# An antibody Fv against a MoaD/ThiS family protein

The binder covers a face of this MoaD/ThiS family protein made of strands and their adjoining loops, together with the C-terminal tail. Hydrophobic side chains lie among charged ones, and the tail ends in two glycines.

Target: MATQIVMDHSGDMRHHFDPTDAHASAEARRRFETLIAAGFTAAVRMRPGDVRRLTAFDPHADETVFFPRLVGG

Starting design: VH: EVQLVESGGGLVQPGGSLRLSCAASGFTFSSFFMNWVRQAPGKGLEWVANIMKNNEYRYYVDSVRGRFTISRDNAKNSLYLQMNSLRAEDTAVYYCARTYVGKKPSNKKKSNYWGQGTLVTVSS VL: DIQMTQSPSTLSASVGDRVTITCRASQSISNYLAWYQQKPRKAPKLLIYKASTLKSGVPSRFSGSGSGTEFTLTISSLQPDDFATYYCQQGNLLPYTFGGGTKVEIK

Modelled complex:
Amino acid sequence: MATQIVMDHSGDMRHHFDPTDAHASAEARRRFETLIAAGFTAAVRMRPGDVRRLTAFDPHADETVFFPRLVGG
Amino acid sequence: EVQLVESGGGLVQPGGSLRLSCAASGFTFSSFFMNWVRQAPGKGLEWVANIMKNNEYRYYVDSVRGRFTISRDNAKNSLYLQMNSLRAEDTAVYYCARTYVGKKPSNKKKSNYWGQGTLVTVSS
Amino acid sequence: DIQMTQSPSTLSASVGDRVTITCRASQSISNYLAWYQQKPRKAPKLLIYKASTLKSGVPSRFSGSGSGTEFTLTISSLQPDDFATYYCQQGNLLPYTFGGGTKVEIK
């Protein structure tokens, strides 16, 4: 099971998917691309407390976190 | 009223460790993302790290990755920065900052706030 | 990382002058840019966010403009309280980098 975690001020949304399922993986790729286009920063968790920025969907990432843009003051 | 008060700064030798604290009051601490920003004497501002609403997701500038750990205790309304393997270039005033991220900007309750800073000096 | 280049680094001006400070991003940041004012031994204060929106309580002589890669902060008539150092910060992509600062000094 892999997870995409979308953060915003009201909470986080977690999207769990089976990365070996072609349909689920395609949906996860589309979500990644939609969120990047919406201005999120994607990062993959390398270890607890250590994330690295991603610029493209990684089908092998266990956890991908999407950080929103800094908007207000 | 919103307050952020940093503490724990001081003089430390290269290779040493120091733990900074930031006490928050006047707002719902657990609802905000938190940051550390530093400023070397006579220099500009440098963003250092952020943490989401809990300790699960943290992001660091490359120069501190692996040496610094940002953390929070929402029950104590406190933010922390554990600094290990300190170097002379880590000498700075360290500011605790609350930031707003989201779709609905609000001037009063959701704006950024900065503490007064705490000085860290790394010197032999 | 997105590099933010501020110019000039130092600016000498008199009370009443129109002051313009520029900030250039190494890639598009849309309008996710903030301007801060900092006085000696004090924390920075937010002046403008989203490139052109004044924070509540900031005097109307401050204005911001730009999008994409080029941004300006303008003070229409400089006042004694405005002698300070100004920083831009991009909020588009982590890490949220700052410009190098512009010190506005008395001529």

All structures and outcomes here come from comparing computed models, not from measurement. Numbering is sequential along each chain. Binder residues are marked VH or VL, and unmarked residues belong to the target.

## Trial 1: VH N112D

VH N112D leaves predicted binding about the same. In CDR-H3, VH Asn112 rests on Gly72 and makes a backbone hydrogen bond with Gly73. Aspartate only packs against Gly73, while VH Pro105 reaches Val71. The starting design remains the current lead.

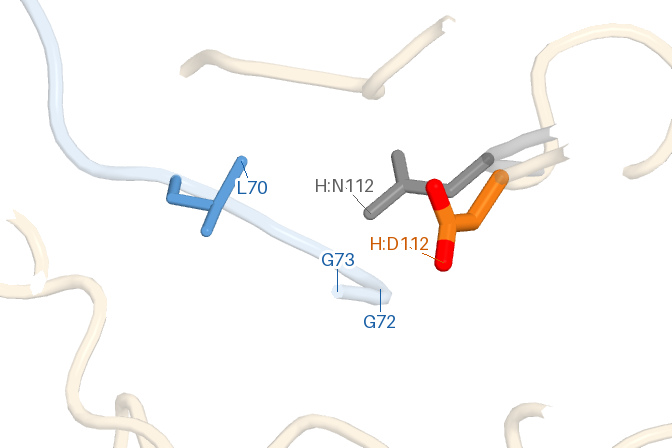
VH N112D near Leu70, Gly72 and Gly73, with the old side chain gray, the new one orange and target residues blue. The close-ups each come from a single predicted structure, whose polar contacts are dashed; only those that persist from model to model count as bonds in the text.

## Trial 2: VL L93Y

The calculation is indifferent to VL L93Y, which is set aside. This CDR-L3 position trades packing on Thr41 for packing on Gly39, so the larger ring seems merely to move the contact.

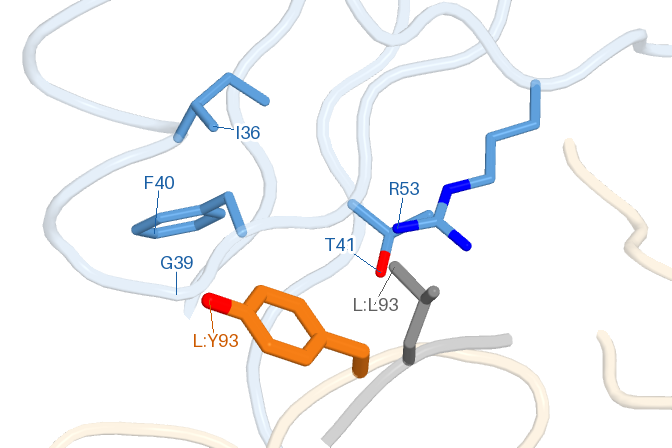
VL L93Y near Gly39, Thr41 and Arg53.

## Trial 3: VH S31L, K53T and R58L

Together, VH S31L, K53T and R58L have little modelled effect and are not kept. VH Lys53 packs on His9 and hydrogen-bonds to its backbone, whereas the shorter threonine only grazes it. VH Leu31 is as marginal to His9 as serine was, and VH Leu58 preserves the contact with Gly49.

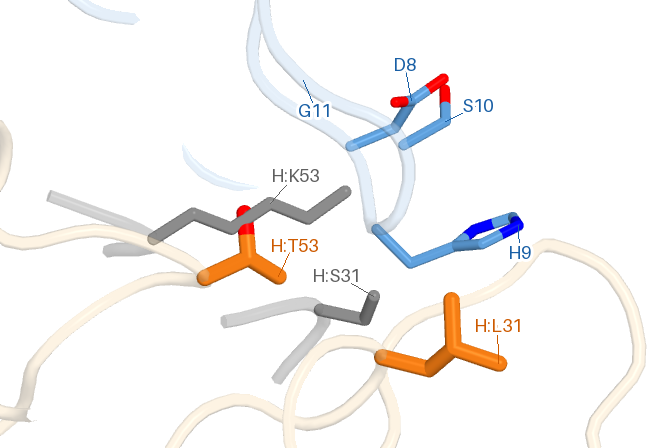
VH K53T and S31L near Asp8, His9, Ser10 and Gly11.

## Trial 4: VH N50L with VL Y32E and G91L

Combining VH N50L with VL Y32E and G91L is expected to hurt, and the model cannot place the variant reliably. In the current lead, VH Asn50 skims Phe67, VL Tyr32 packs on Arg69 and Val71, and VL Gly91 makes a backbone hydrogen bond with Leu70. Losing the ring or crowding the glycine site could dislodge the tail, but no single mutation can be blamed.

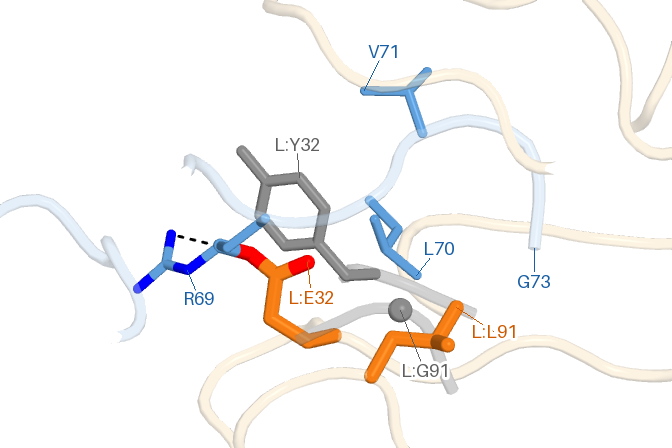
VL Y32E and G91L near Arg69, Leu70, Val71 and Gly73.

## Trial 5: VL K55E

VL K55E is predicted to improve binding and joins the current lead. Neither side chain at this CDR-L2 position steadily touches the target. Elsewhere, the tail gains contacts: VH Val101 packs on Leu70, VL Tyr36 on Gly73, and VH Gly102 makes a backbone hydrogen bond with Arg69. The charge reversal probably acts indirectly.

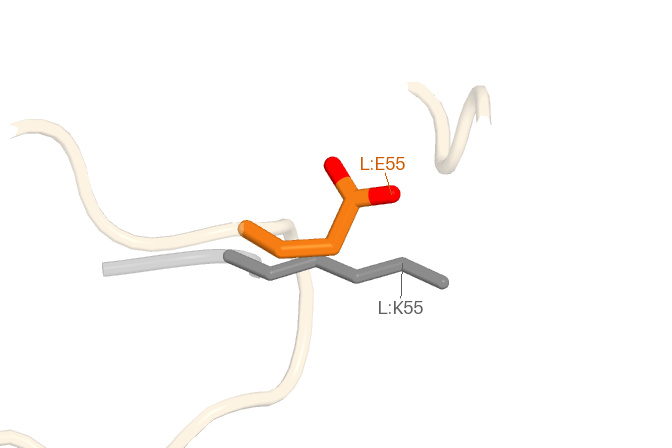
VL K55E, with no target residue close enough to draw.

## Trial 6: VH E56D

With VH E56D, the modelled interaction holds steady, and glutamate stays. Shortening this CDR-H2 side chain loses a salt bridge with Arg14 but removes its proximity to the like-charged Asp12 and Glu63. These effects may cancel, and the backbone hydrogen bond to Arg45 survives.

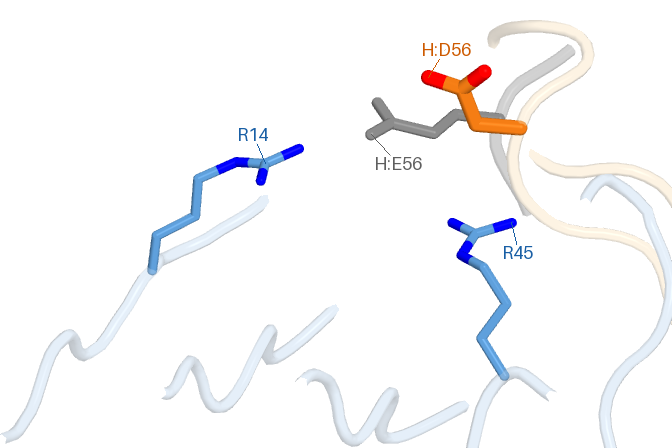
VH E56D near Arg14 and Arg45.

## Trial 7: VH Y57K

VH Y57K is strongly disfavored by the calculation, which finds no dependable binding arrangement. In CDR-H2, VH Tyr57 lies against Ile5, Met7, Arg45, Val65 and Phe67 and hydrogen-bonds to Arg14. Lysine probably cannot cover this largely hydrophobic patch, and it would bring positive charge toward the arginines. Tyrosine is retained.

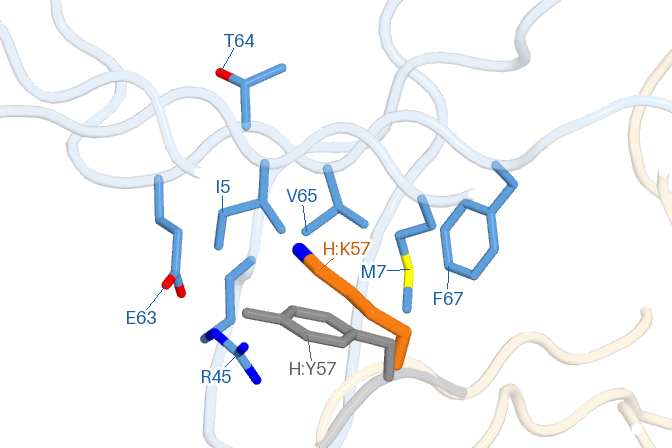
VH Y57K laid onto the earlier design's pose, near Ile5, Met7, Arg45, Val65 and Phe67.

## Trial 8: VH N50M

By the model, VH N50M is about as likely to bind as the current lead, which stands. Methionine packs on Phe67, which asparagine only brushes, but VL Leu94 loses its backbone hydrogen bond to Arg53. Extra hydrophobic contact brings no evident net gain.

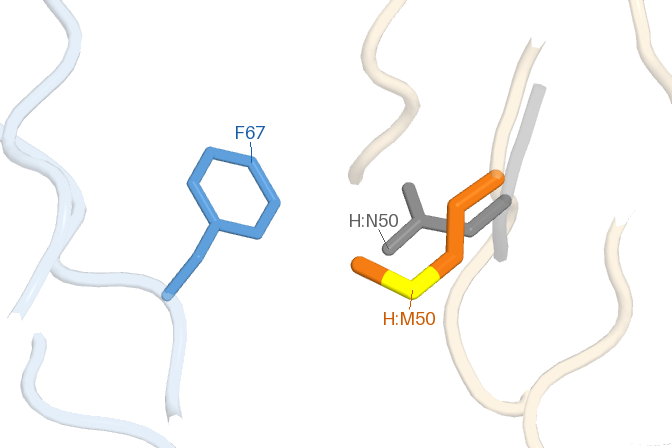
VH N50M near Phe67.

## Trial 9: VH R58W

VH R58W makes no clear difference to the prediction and is dropped. Tryptophan rests on Gly49 as arginine does, while neighboring VH Tyr57 loses contact with Phe67. The indole finds no additional partner.

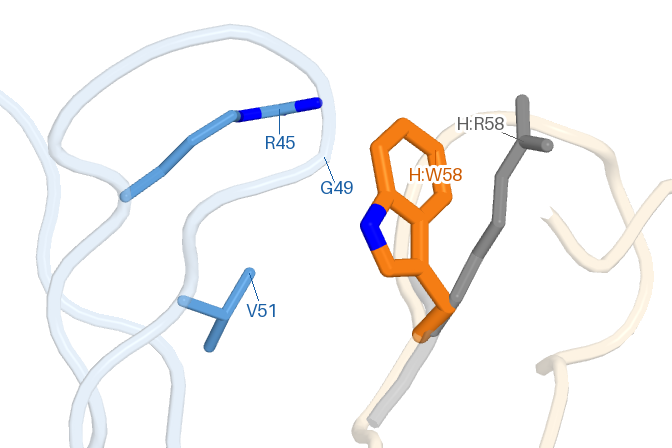
VH R58W near Arg45, Gly49 and Val51.

## Trial 10: VH K53R and E56D with VL L93I

VH K53R and E56D with VL L93I are expected neither to help nor to hurt, and are not adopted. VH Arg53 keeps the hydrogen bond to the His9 backbone, adds one to the Asp8 backbone and packs on Gly11. Meanwhile, VH Asp56 gives up the Arg14 salt bridge, and VL Ile93 sits more loosely on Thr41 and Arg53 than leucine does. Gains and losses may balance.

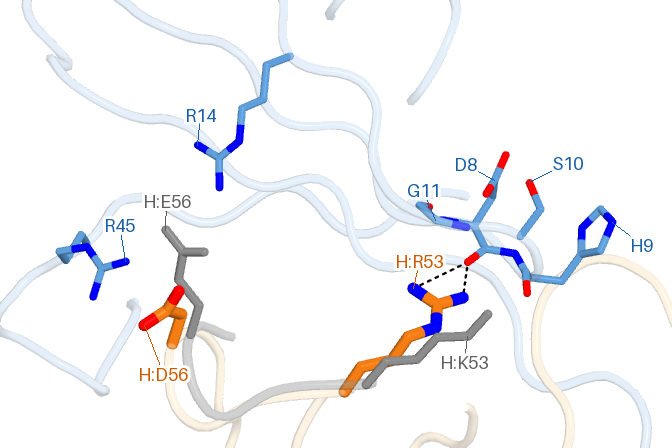
VH K53R and E56D near Asp8, His9, Gly11, Arg14 and Arg45.

## Trial 11: VH G102D

Predicted binding is essentially unchanged by VH G102D, so glycine remains in CDR-H3. Aspartate keeps the backbone hydrogen bond with Arg69 and adds packing and hydrogen bonds with His9. It also approaches the like-charged Asp8, which may offset the benefit.

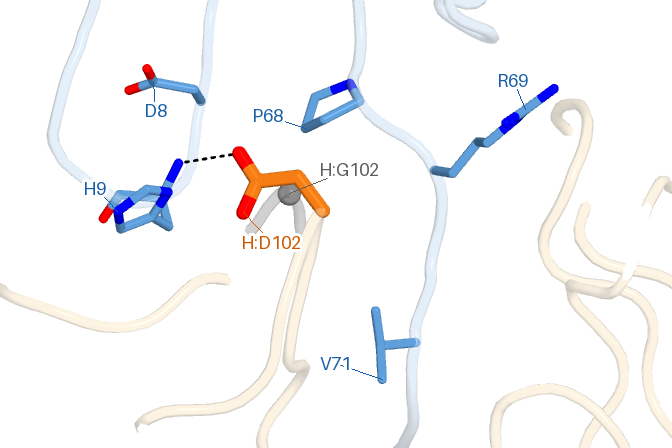
VH G102D near Asp8, His9 and Arg69.

## Trial 12: VH R58A, Y100V and N112D

With VH R58A, Y100V and N112D, the modelled interaction gets stronger, and all three enter the current lead. VH Val100 keeps tyrosine's backbone hydrogen bond with Val71, adds one with Gly72 and packs on Val71. VH Asn35 now bonds to the Gly73 backbone, although some VL packing on the tail is lost. VH Ala58 and Asp112 touch the target only lightly.

Valine's preference for an extended backbone may suit pairing with the tail. The credit still belongs to the set, as only VH N112D has been tried alone, without effect on an earlier lead.

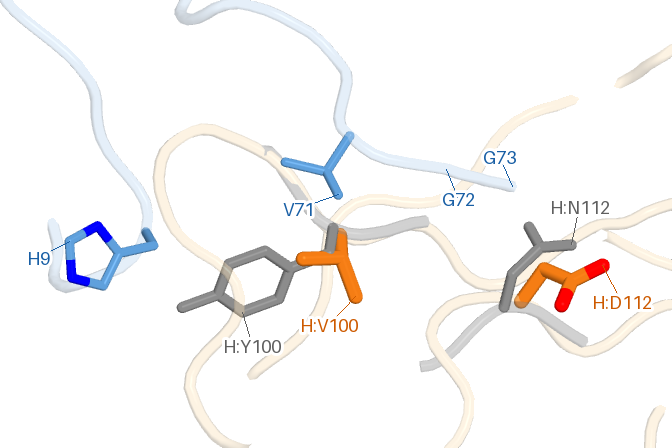
VH Y100V and N112D near His9, Val71, Gly72 and Gly73.

## Trial 13: VL L94P

VL L94P is favored by the calculation and is carried forward. Proline keeps leucine's packing on Phe67 but gives up packing on Thr41 and backbone hydrogen bonds to Thr41 and Arg53. The VH contacts shift too: VH Phe33 moves from Pro68 to Met7, and VH Glu56 parts from Arg14. The local contacts do not explain the gain, though proline may stiffen CDR-L3 in a useful shape.

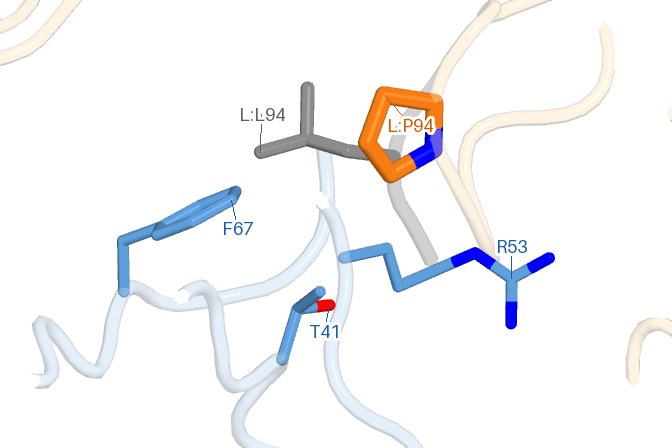
VL L94P near Thr41, Arg53 and Phe67.

## Trial 14: VH E56D

On this lead, VH E56D is neutral in the model and is not kept. VH Glu56 now forms a salt bridge with Arg45 and a backbone hydrogen bond with Gly49. Aspartate preserves both and adds some packing on Arg45.

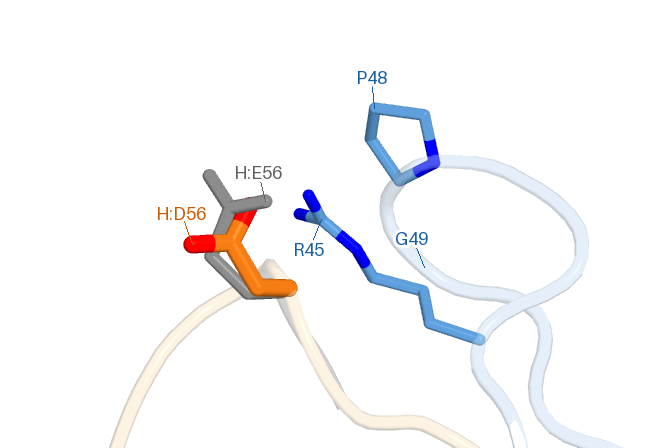
VH E56D near Arg45, Pro48 and Gly49.

## Trial 15: VH K53R

VH K53R makes the design more likely to bind, by the model, and becomes part of the current lead. Arginine keeps lysine's hydrogen bonds to the Asp8 and Gly11 backbones, leaves Met7 and adds a salt bridge with Asp12. Its broad guanidinium group can plausibly serve carbonyls and a carboxylate at once. That bridge is absent in trial 10, so the benefit may depend on the surrounding sequence and pose.

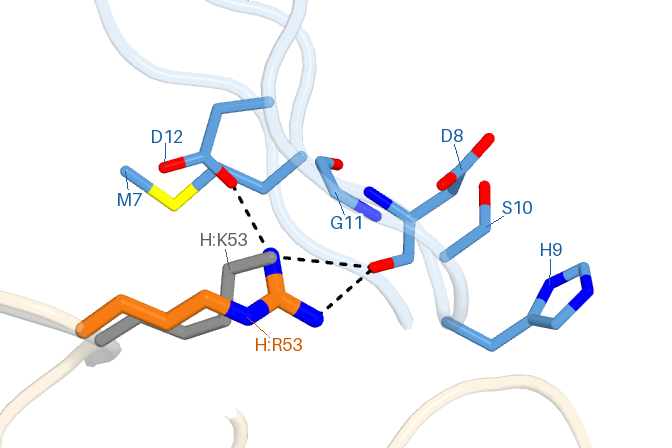
VH K53R near Met7, Asp8, Gly11 and Asp12.

## Trial 16: VH E56D

With VH Arg53 in place, VH E56D leaves the computed interaction level, and glutamate is retained. Either acid supports the Arg45 salt bridge and the Gly49 backbone bond, suggesting that length matters little here.

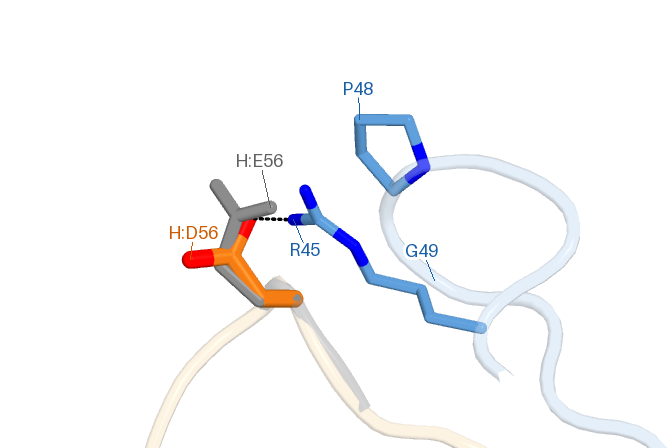
VH E56D beside Arg45, Pro48 and Gly49.

## Trial 17: VH N54D

VH N54D is predicted to have little effect and is left out. Neither residue at this CDR-H2 position makes lasting contact with the target, so the added charge has no evident partner.

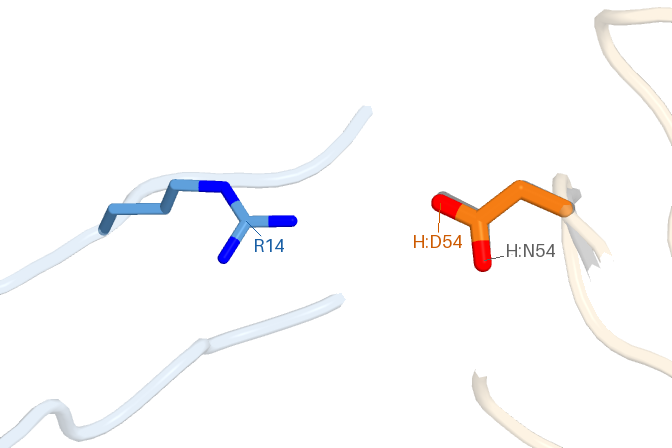
VH N54D near Arg14.

## The resulting design

The best design is the lead from trial 15, carrying VH K53R, R58A, Y100V and N112D with VL K55E and L94P. Its interface is modelled with confidence, and its predicted binding is far better than at the start.

Final design: VH: EVQLVESGGGLVQPGGSLRLSCAASGFTFSSFFMNWVRQAPGKGLEWVANIMRNNEYAYYVDSVRGRFTISRDNAKNSLYLQMNSLRAEDTAVYYCARTVVGKKPSNKKKSDYWGQGTLVTVSS VL: DIQMTQSPSTLSASVGDRVTITCRASQSISNYLAWYQQKPRKAPKLLIYKASTLESGVPSRFSGSGSGTEFTLTISSLQPDDFATYYCQQGNLPPYTFGGGTKVEIK

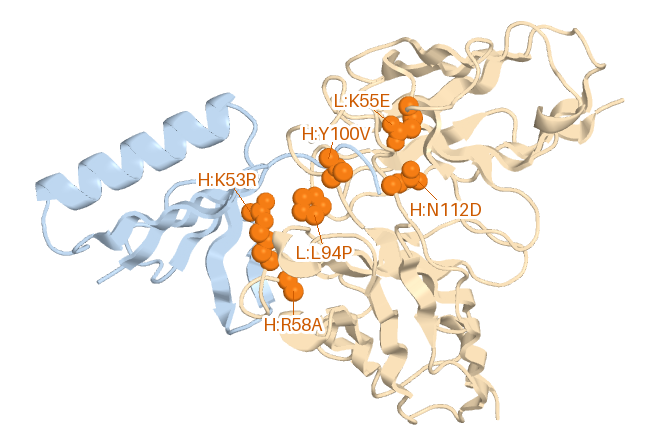
The whole final complex, with the target pale blue, the binder pale orange and side chains that differ from the start as orange spheres.

## What this target wants from a binder

The predictions favor aromatic and hydrophobic cover for the strands. VH Tyr57 lies over Met7 and Val65 and hydrogen-bonds to Arg14 and Glu63, while VH Phe33, VH Met52 and VL Pro94 meet Phe67. At the rim, they favor arginine at VH 53 for Asp12 and accept either acid at VH 56 for Arg45. Away from direct contact, glutamate is preferred to lysine at VL 55.

The modelled tail, from Arg69 to Gly73, is held largely through its backbone, by VH Val100, VH Gly102 and VL Gly91 among others. VL Tyr32, Tyr49 and Tyr96 pack against its side chains.

The calculations argue against lysine at VH 57 and against combining VH N50L with VL Y32E and G91L. Added bulk at VH 50, VH 58 or VL 93 brings no predicted gain, nor does an acid at VH 102, close to Asp8.